Binder replacements against a Vibrio outer membrane beta-barrel protein

A loop tryptophan, followed directly by two phenylalanines, is the most distinctive residue of this site on a Vibrio outer membrane beta-barrel protein. The binder was a helical minibinder of 70 residues. Nothing was measured in the lab: every structure and every effect came from computational prediction.

Target: MNKFKYLTPLLLFFPSFSQASFLVGASIGEQYVDSNNKHIKEKDKISYSGTIGYEFSKYFAIYGELASLGSISIPNQNHYDIKSIGAAVSPQLPLGNIWFFEDNTVYAKLGYHKWDMDINQTKHIYDEDIYWSVGWRSILVGSLYSDLEFSEYKIEKKDYSSLDLSIRELSFGLTYKF

Starting binder: SKEEIEELKKIFKDNIKDALETYDEIEKEKEKAGGEERKKLEEYETEVKVILVLNFRGLLYLYFHEIINQ

Predicted complex (target, then binder):
């Protein structure tokens, strides 16, 4: 086979940016604390988030996220409310139509978030760390998609070696593609 | 609780079964219909698909919840 025959199909993929889409989404889920400190426990397990994104192609997107990751408790300090703002790159694998699920995509998110813990509404601890997600998106109706996603948000205070935990999340989301 | 989760699973499974039966009935009626009648059946079919997708995702969520909390 002549290599020249395959260059023409590759050049046709450059206009694929004309298929770019703006994404807006919201999700709700359950959070689970993972920590070596046995005194850290979940308090409010409900999480929710809002997202914006840009899908450059069906194989690649970027996201910005705002999240409430619920709260935890530590003895003697009552409650820590956890919030996050982050950005991620998202490799995607389009799977087409499967049964009644149309326009299926399995995706991952790999990113950074700035987290903030509000300690008894009097003091904030904050730092930044990585997070990742894997999810499955398909059409619900029209341009509205539904998502099932599992995520892990690292929460480590680099100046404070005793605070080391992860928030894991199972969530349901809705995403609108423009 | 475990009992509430099992009850919810049953509800999702029953809804999926009912929606699949309705979908099959709509497909049969669509083969006979034309014009406006067919268009209304297609709109109804879309609503049934939404119900299918939501109930199936709900059921999967409950299974993943159990796996995570084992």
């Amino acid at each position: 086979m002549n290599k020249f025959k395959y260059l023409t199909p590759l050049l046709l993929f450059f206009p694929s940016f004309s298929q770019a889409s703006f994404l807006v989404g919201a999700s709700i889920g359950e959070q689970y604390v993972d920590s070596n400190n046995k005194h850290i426990k979940e308090k409010d397990k409900i999480s929710y988030s809002g997202t914006i994104g840009y899908e450059f192609s069906k194989y690649f997107a970027i996201y910005g996220e705002l999240a409430s990751l619920g709260s935890i408790s530590i003895p003697n300090q009552n409650h820590y409310d956890i919030k996050s703002i982050g950005a991620a790159v998202s490799p995607q694998l389009p799977l087409g139509n499967i049964w009644f699920f149309e326009d299926n995509t399995v995706y991952a998110k790999l990113g950074y978030h700035k987290w903030d813990m509000d300690i008894n509404q009097t003091k904030h601890i904050y730092d930044e760390d990585i997070y990742w997600s894997v999810g499955w998106r398909s059409i619900l109706v029209g341009s509205l998609y539904s998502d099932l996603e599992f995520s892990e948000y690292k929460i480590e205070k680099k100046d404070y070696s005793s605070l080391d935990l992860s928030i894991r999340e199972l969530s349901f989301g809705l995403t609108y593609k423009f | 609780s475990k009992e509430e989760i099992e009850e919810l699973k049953k509800i999702f499974k029953d809804n999926i079964k009912d929606a699949l039966e309705t979908y099959d009935e709509i497909e049969k009626e669509k083969e006979k219909a034309g014009g406006e009648e067919r268009k209304k059946l297609e709109e109804y079919e879309t609503e049934v698909k939404v119900i299918l997708v939501l109930n199936f995702r709900g059921l999967l969520y409950l299974y993943f919840h159990e796996i995570i909390n084992q």

The binder's second helix lay against the barrel's strands and the loop carrying target W99, F100, F101 and E102. Each trial made replacements in the working design, the best so far, and was compared with it.

Trial 1. With Y61F and I68V, predicted affinity decreased. Y61, on the second helix, had hydrogen-bonded to target E30 and the backbone of L170. Phenylalanine lacks the hydroxyl and lost both bonds, while the shorter V68 no longer reached target L170. Either loss could have been responsible, and neither replacement was kept.

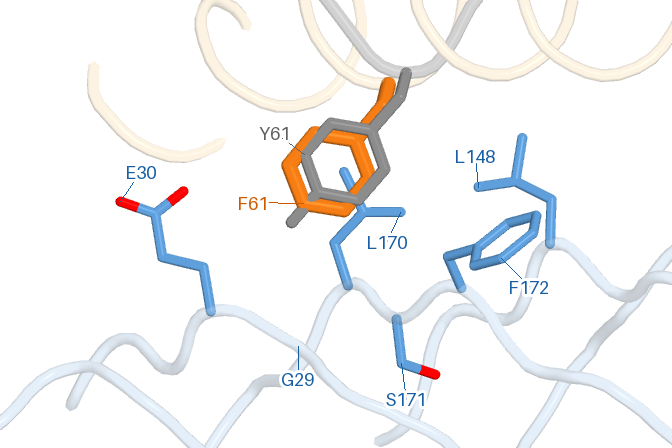
Y61F near target E30, L148, L170 and S171, with the old side chain gray, the new one orange and target residues blue. Each close-up shows one of several predicted models, with close polar atoms joined by dashes; the discussion ignores those that don't recur across predictions.

Trial 2. L52H underperformed in silico. Both side chains rested against target F100, so the contacts alone did not explain the drop. The small, polar histidine ring may have been a poorer partner for this greasy loop. Leucine stayed.

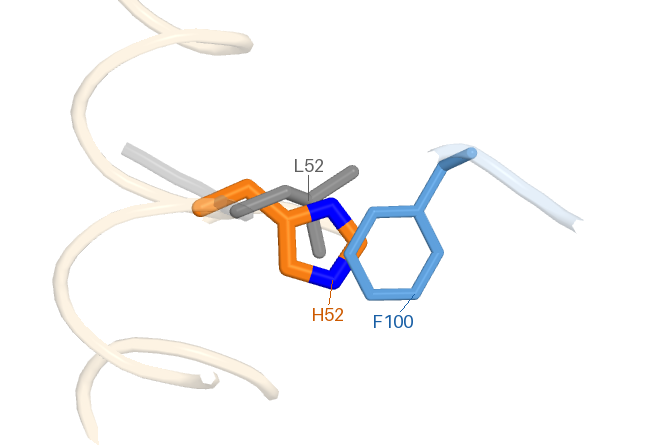
L52H beside target F100.

Trial 3. I67L left the ranking about level and was not adopted. Neither residue, near the end of the second helix, made lasting contact with the target.

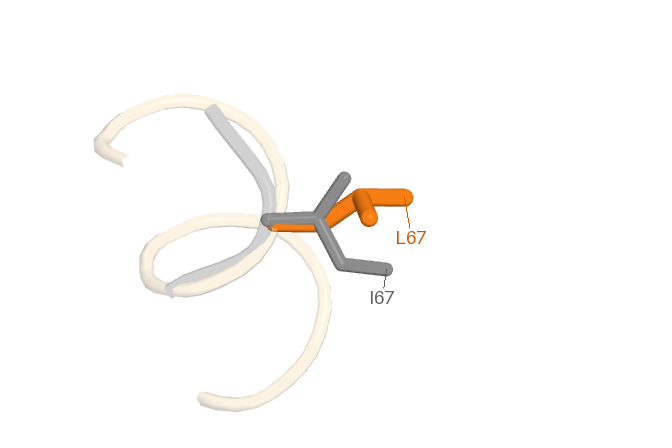
I67L, with no target residue close enough to be drawn.

Trial 4. V53K with F64L ranked better, and both entered the working design. V53 had offered only nonpolar contact with target F101 and L140. Lysine preserved that, reached F100, and added a salt bridge to E102 and hydrogen bonds to the backbone of I139 and L140. Its hydrocarbon stem can lie along a greasy surface while its charged tip finds oxygen atoms beyond. L64 touched target L148 and L170, as phenylalanine had. The lysine seemed the likelier source of the gain, though it was not tested alone.

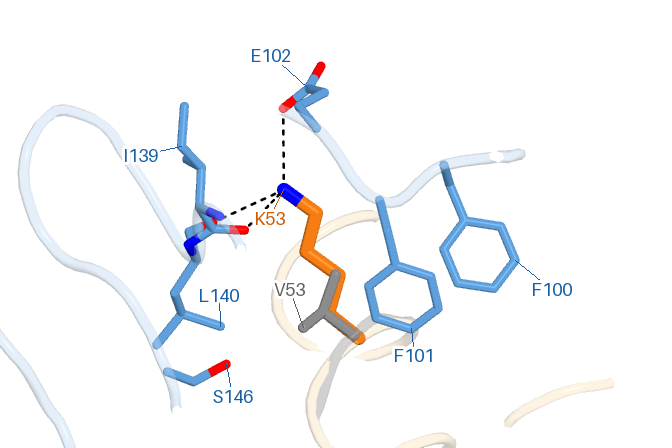
V53K among target F100, F101, E102, I139 and L140.

Trial 5. K53L and F56V were strongly disfavored by the calculation and discarded. Leucine maintained the nonpolar contacts at 53 but could form neither the salt bridge nor the backbone hydrogen bonds. F56 had spanned target W99, F101 and W136, whereas valine reached only F101. Both losses may have contributed.

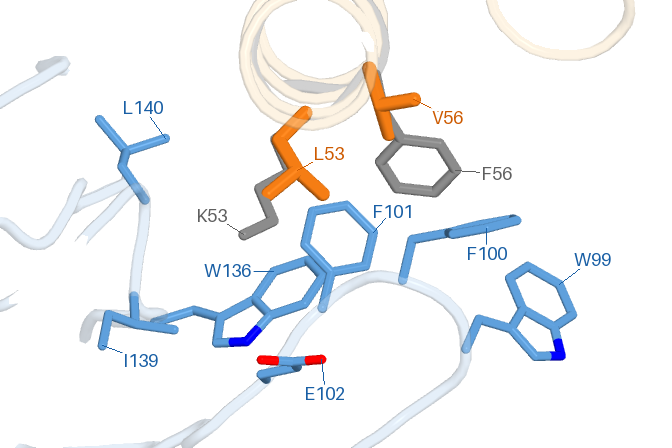
K53L and F56V with target W99, F101, E102, W136 and L140.

Trial 6. D18E, E45Q and H65R together increased predicted affinity, and all three were carried forward. Binder positions 18 and 45, on the first and second helices, had no stable target contact before or after. H65 had hydrogen-bonded to target E30 and Y32. Arginine instead lay against E30 and formed a salt bridge, although it also approached the like-charged target K45. The charge pair was a plausible cause, but its effect was not isolated.

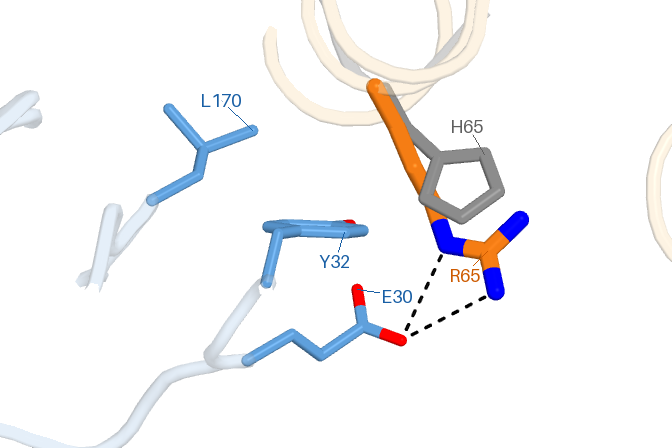
H65R near target E30, Y32 and L170.

Trial 7. Q45E, K53V and L64F, all returns to starting residues, ranked worse and were dropped. Position 45 stayed off the interface, and F64 met the same two target leucines. Valine gave up the lysine's bonds to target E102, I139 and L140, again suggesting that these mattered. Binder Y23, V50 and F56 also lost contacts.

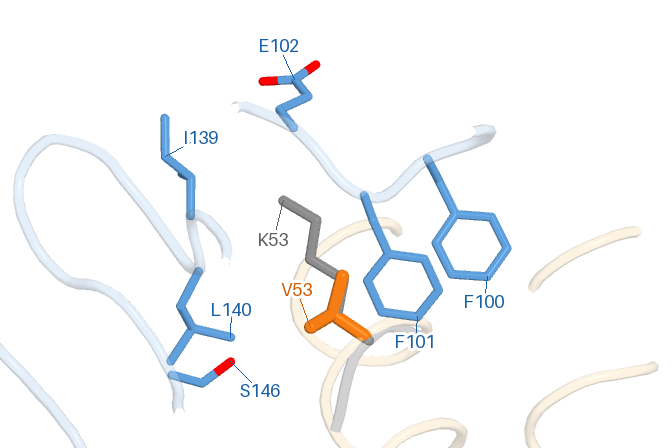
K53V facing target F101, E102, I139 and L140.

Trial 8. L52F with L64V made little difference to predicted affinity, so the working design stood. F52 extended its contact from target F100 to W99 and F101, while the smaller V64 held L170 but lost L148. The effects may have cancelled, or both may have been small.

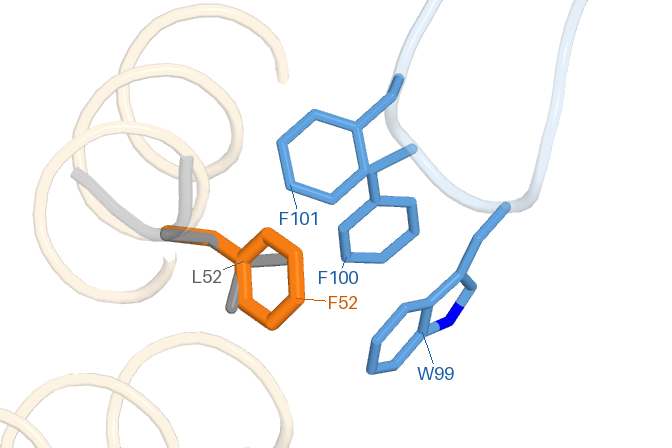
L52F against target W99, F100 and F101.

Trial 9. Predicted affinity fell sharply with K53W, which was rejected. Tryptophan touched target F101, S138, L140 and S146 and hydrogen-bonded to S138, but the salt bridge and backbone bonds vanished. Binder V50 and L54 also lost contact with target V141 and F172, respectively. A bulky ring apparently could not stand in for a slender, charged chain.

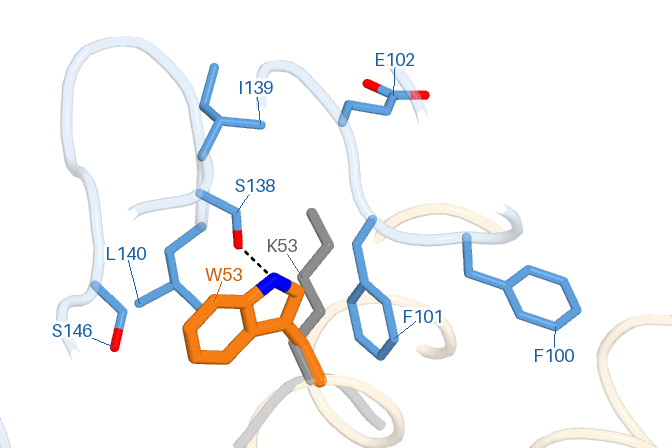
K53W with target F101, E102, S138, L140 and S146.

Trial 10. The calculation was essentially indifferent to L52Y, and leucine remained. Tyrosine added contact with target F101 to that with F100. Position 52 thus seemed to accept large aromatic rings better than histidine, without profiting from them.

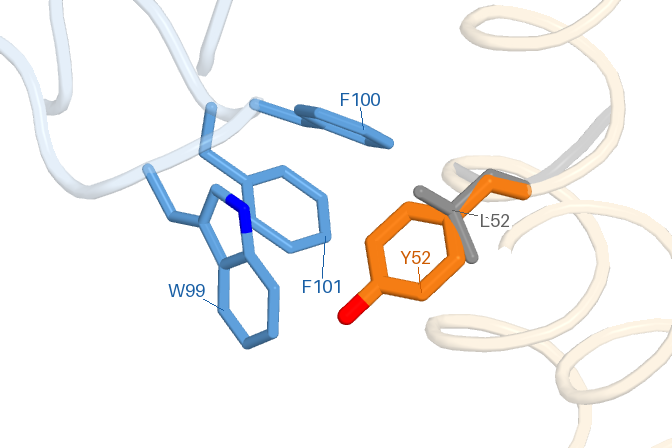
L52Y next to target W99, F100 and F101.

Trial 11. R57Q and L64V ranked about the same as the working design and were set aside. R57, midway along the second helix, had hydrogen-bonded to target S138, S146 and the backbone of W136. Glutamine kept only a bond to S146 but lay against F101, W136 and F172, while V64 again lost target L148. The arginine's polar network appeared replaceable.

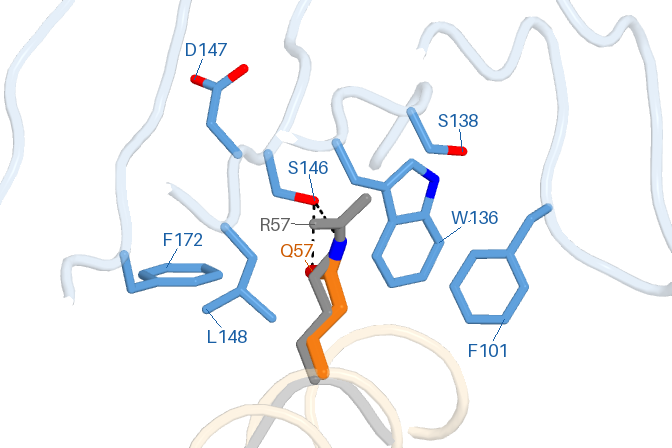
R57Q amid target F101, W136, S138, S146 and F172.

Trial 12. K49R, K53F and L64K underperformed badly in silico, and none was retained. The variant could not be placed reliably on the target, so its contacts were unknown. Both K49 and K53 had paired with target E102. Arginine could in principle still do so, but phenylalanine could not, and K64 put a charge where leucine had met target L148 and L170. The blame could not be assigned.

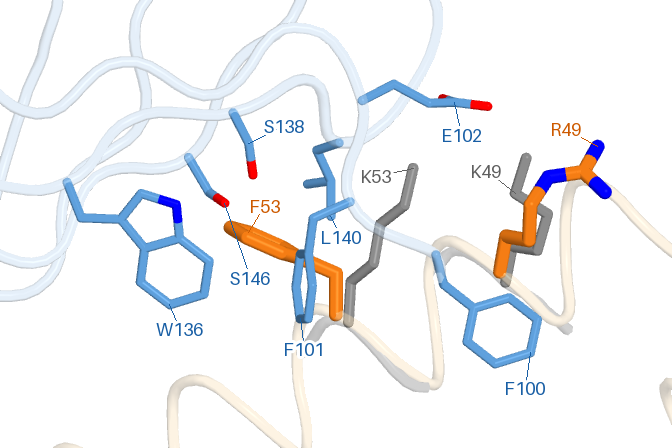
K53F and K49R, laid onto the earlier design's pose, near target F100, F101, E102 and L140.

Trial 13. R57I outperformed the working design in silico and took its place. Isoleucine surrendered all of the arginine's hydrogen bonds and nestled against target F101, W136 and F172. Glutamine had reached the same rings, alongside L64V, without a gain. This aromatic patch probably suited a nonpolar side chain best, since burying polar groups costs them their contact with water.

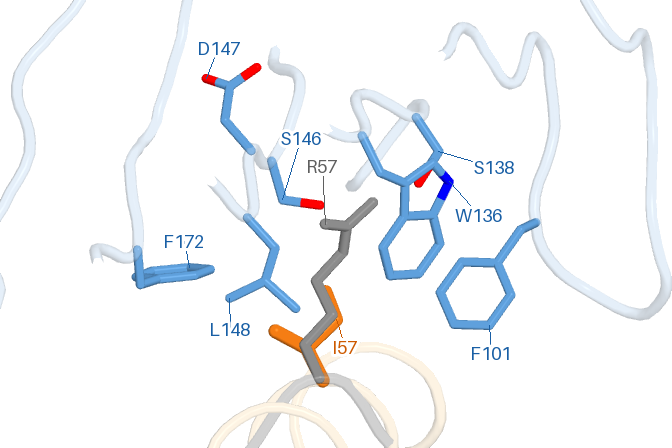
R57I among target F101, W136, S146 and F172.

Trial 14. N69H had no clear effect on the ranking and was left out. Both side chains, at the tip of the second helix, leaned on target Y32.

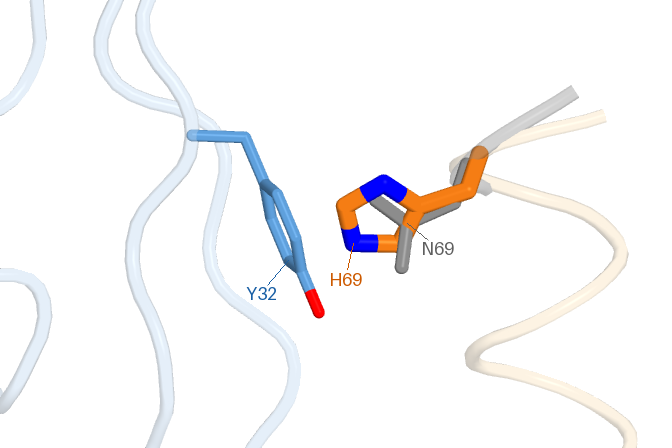
N69H alongside target Y32.

Trial 15. Predicted affinity held roughly steady with L20Q, D24G and E31K, all on the first helix, and they were not kept. Q20 only grazed target F100, which leucine had rested against, but binder K53 and F56 gained contact with that ring, perhaps compensating. Positions 24 and 31 remained off the interface.

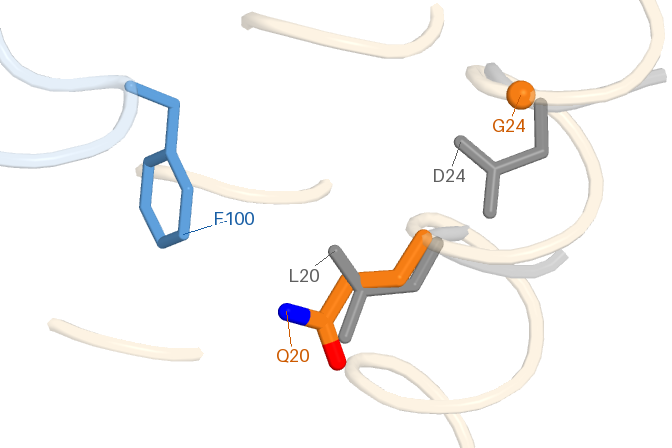
L20Q and D24G, with target F100.

Trial 16. The calculation disfavored L54I, L60F and R65N, leaving the working design unchanged. I54 still touched target L140, and F60 still touched W136 and L148. N65 traded the salt bridge with target E30 for a hydrogen bond to Y32, while binder Y61 and I68 lost packing against E30 and Y32, respectively. The missing charge pair was a likely cause, though the other replacements may have shared in it.

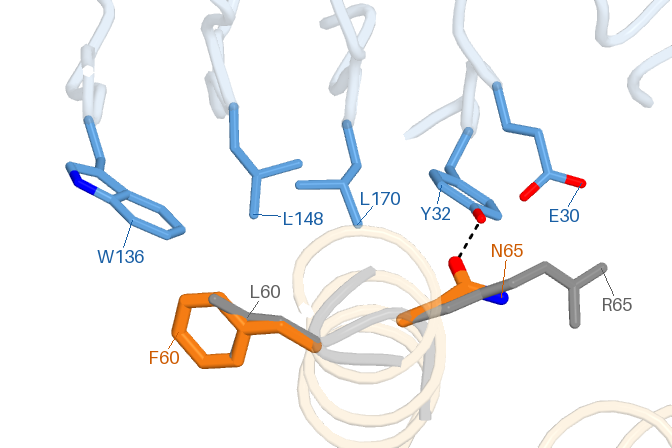
R65N and L60F with target E30, Y32, W136 and L148.

The best design overall came from trial 13 and carried D18E, E45Q, V53K, R57I, F64L and H65R. It ranked far better than the start, with a confidently predicted interface.

Final binder: SKEEIEELKKIFKDNIKEALETYDEIEKEKEKAGGEERKKLEEYQTEVKVILKLNFIGLLYLYLREIINQ

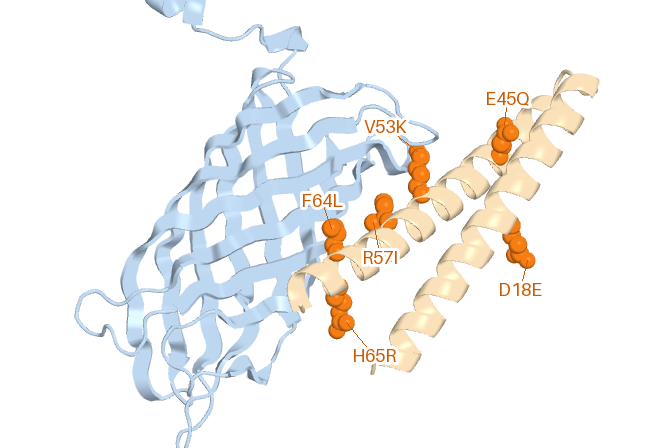
The final complex, with the target pale blue, the binder pale orange and side chains that differ from the start as orange spheres.

For this target, the predictions favored a helix with a nonpolar middle and polar anchors on either side. The best-supported anchor was lysine at binder position 53, reaching target E102 and the backbone of I139 and L140, with binder K49 also pairing with E102. At the other end, the favored designs presented Y61 and R65 to target E30, though both were tested only in combination.

Between these anchors, the calculation preferred isoleucine at 57 against target F101, W136 and F172. Binder F56, L60, L64 and I68 covered the remaining aromatic and leucine surface, while position 52 tolerated leucine or a large aromatic ring. The predictions argued against uncharged residues at 53 and histidine at 52 and, less certainly, against shrinking 56 or 68, putting a charge at 64, or removing the hydroxyl at 61 or the charge at 65.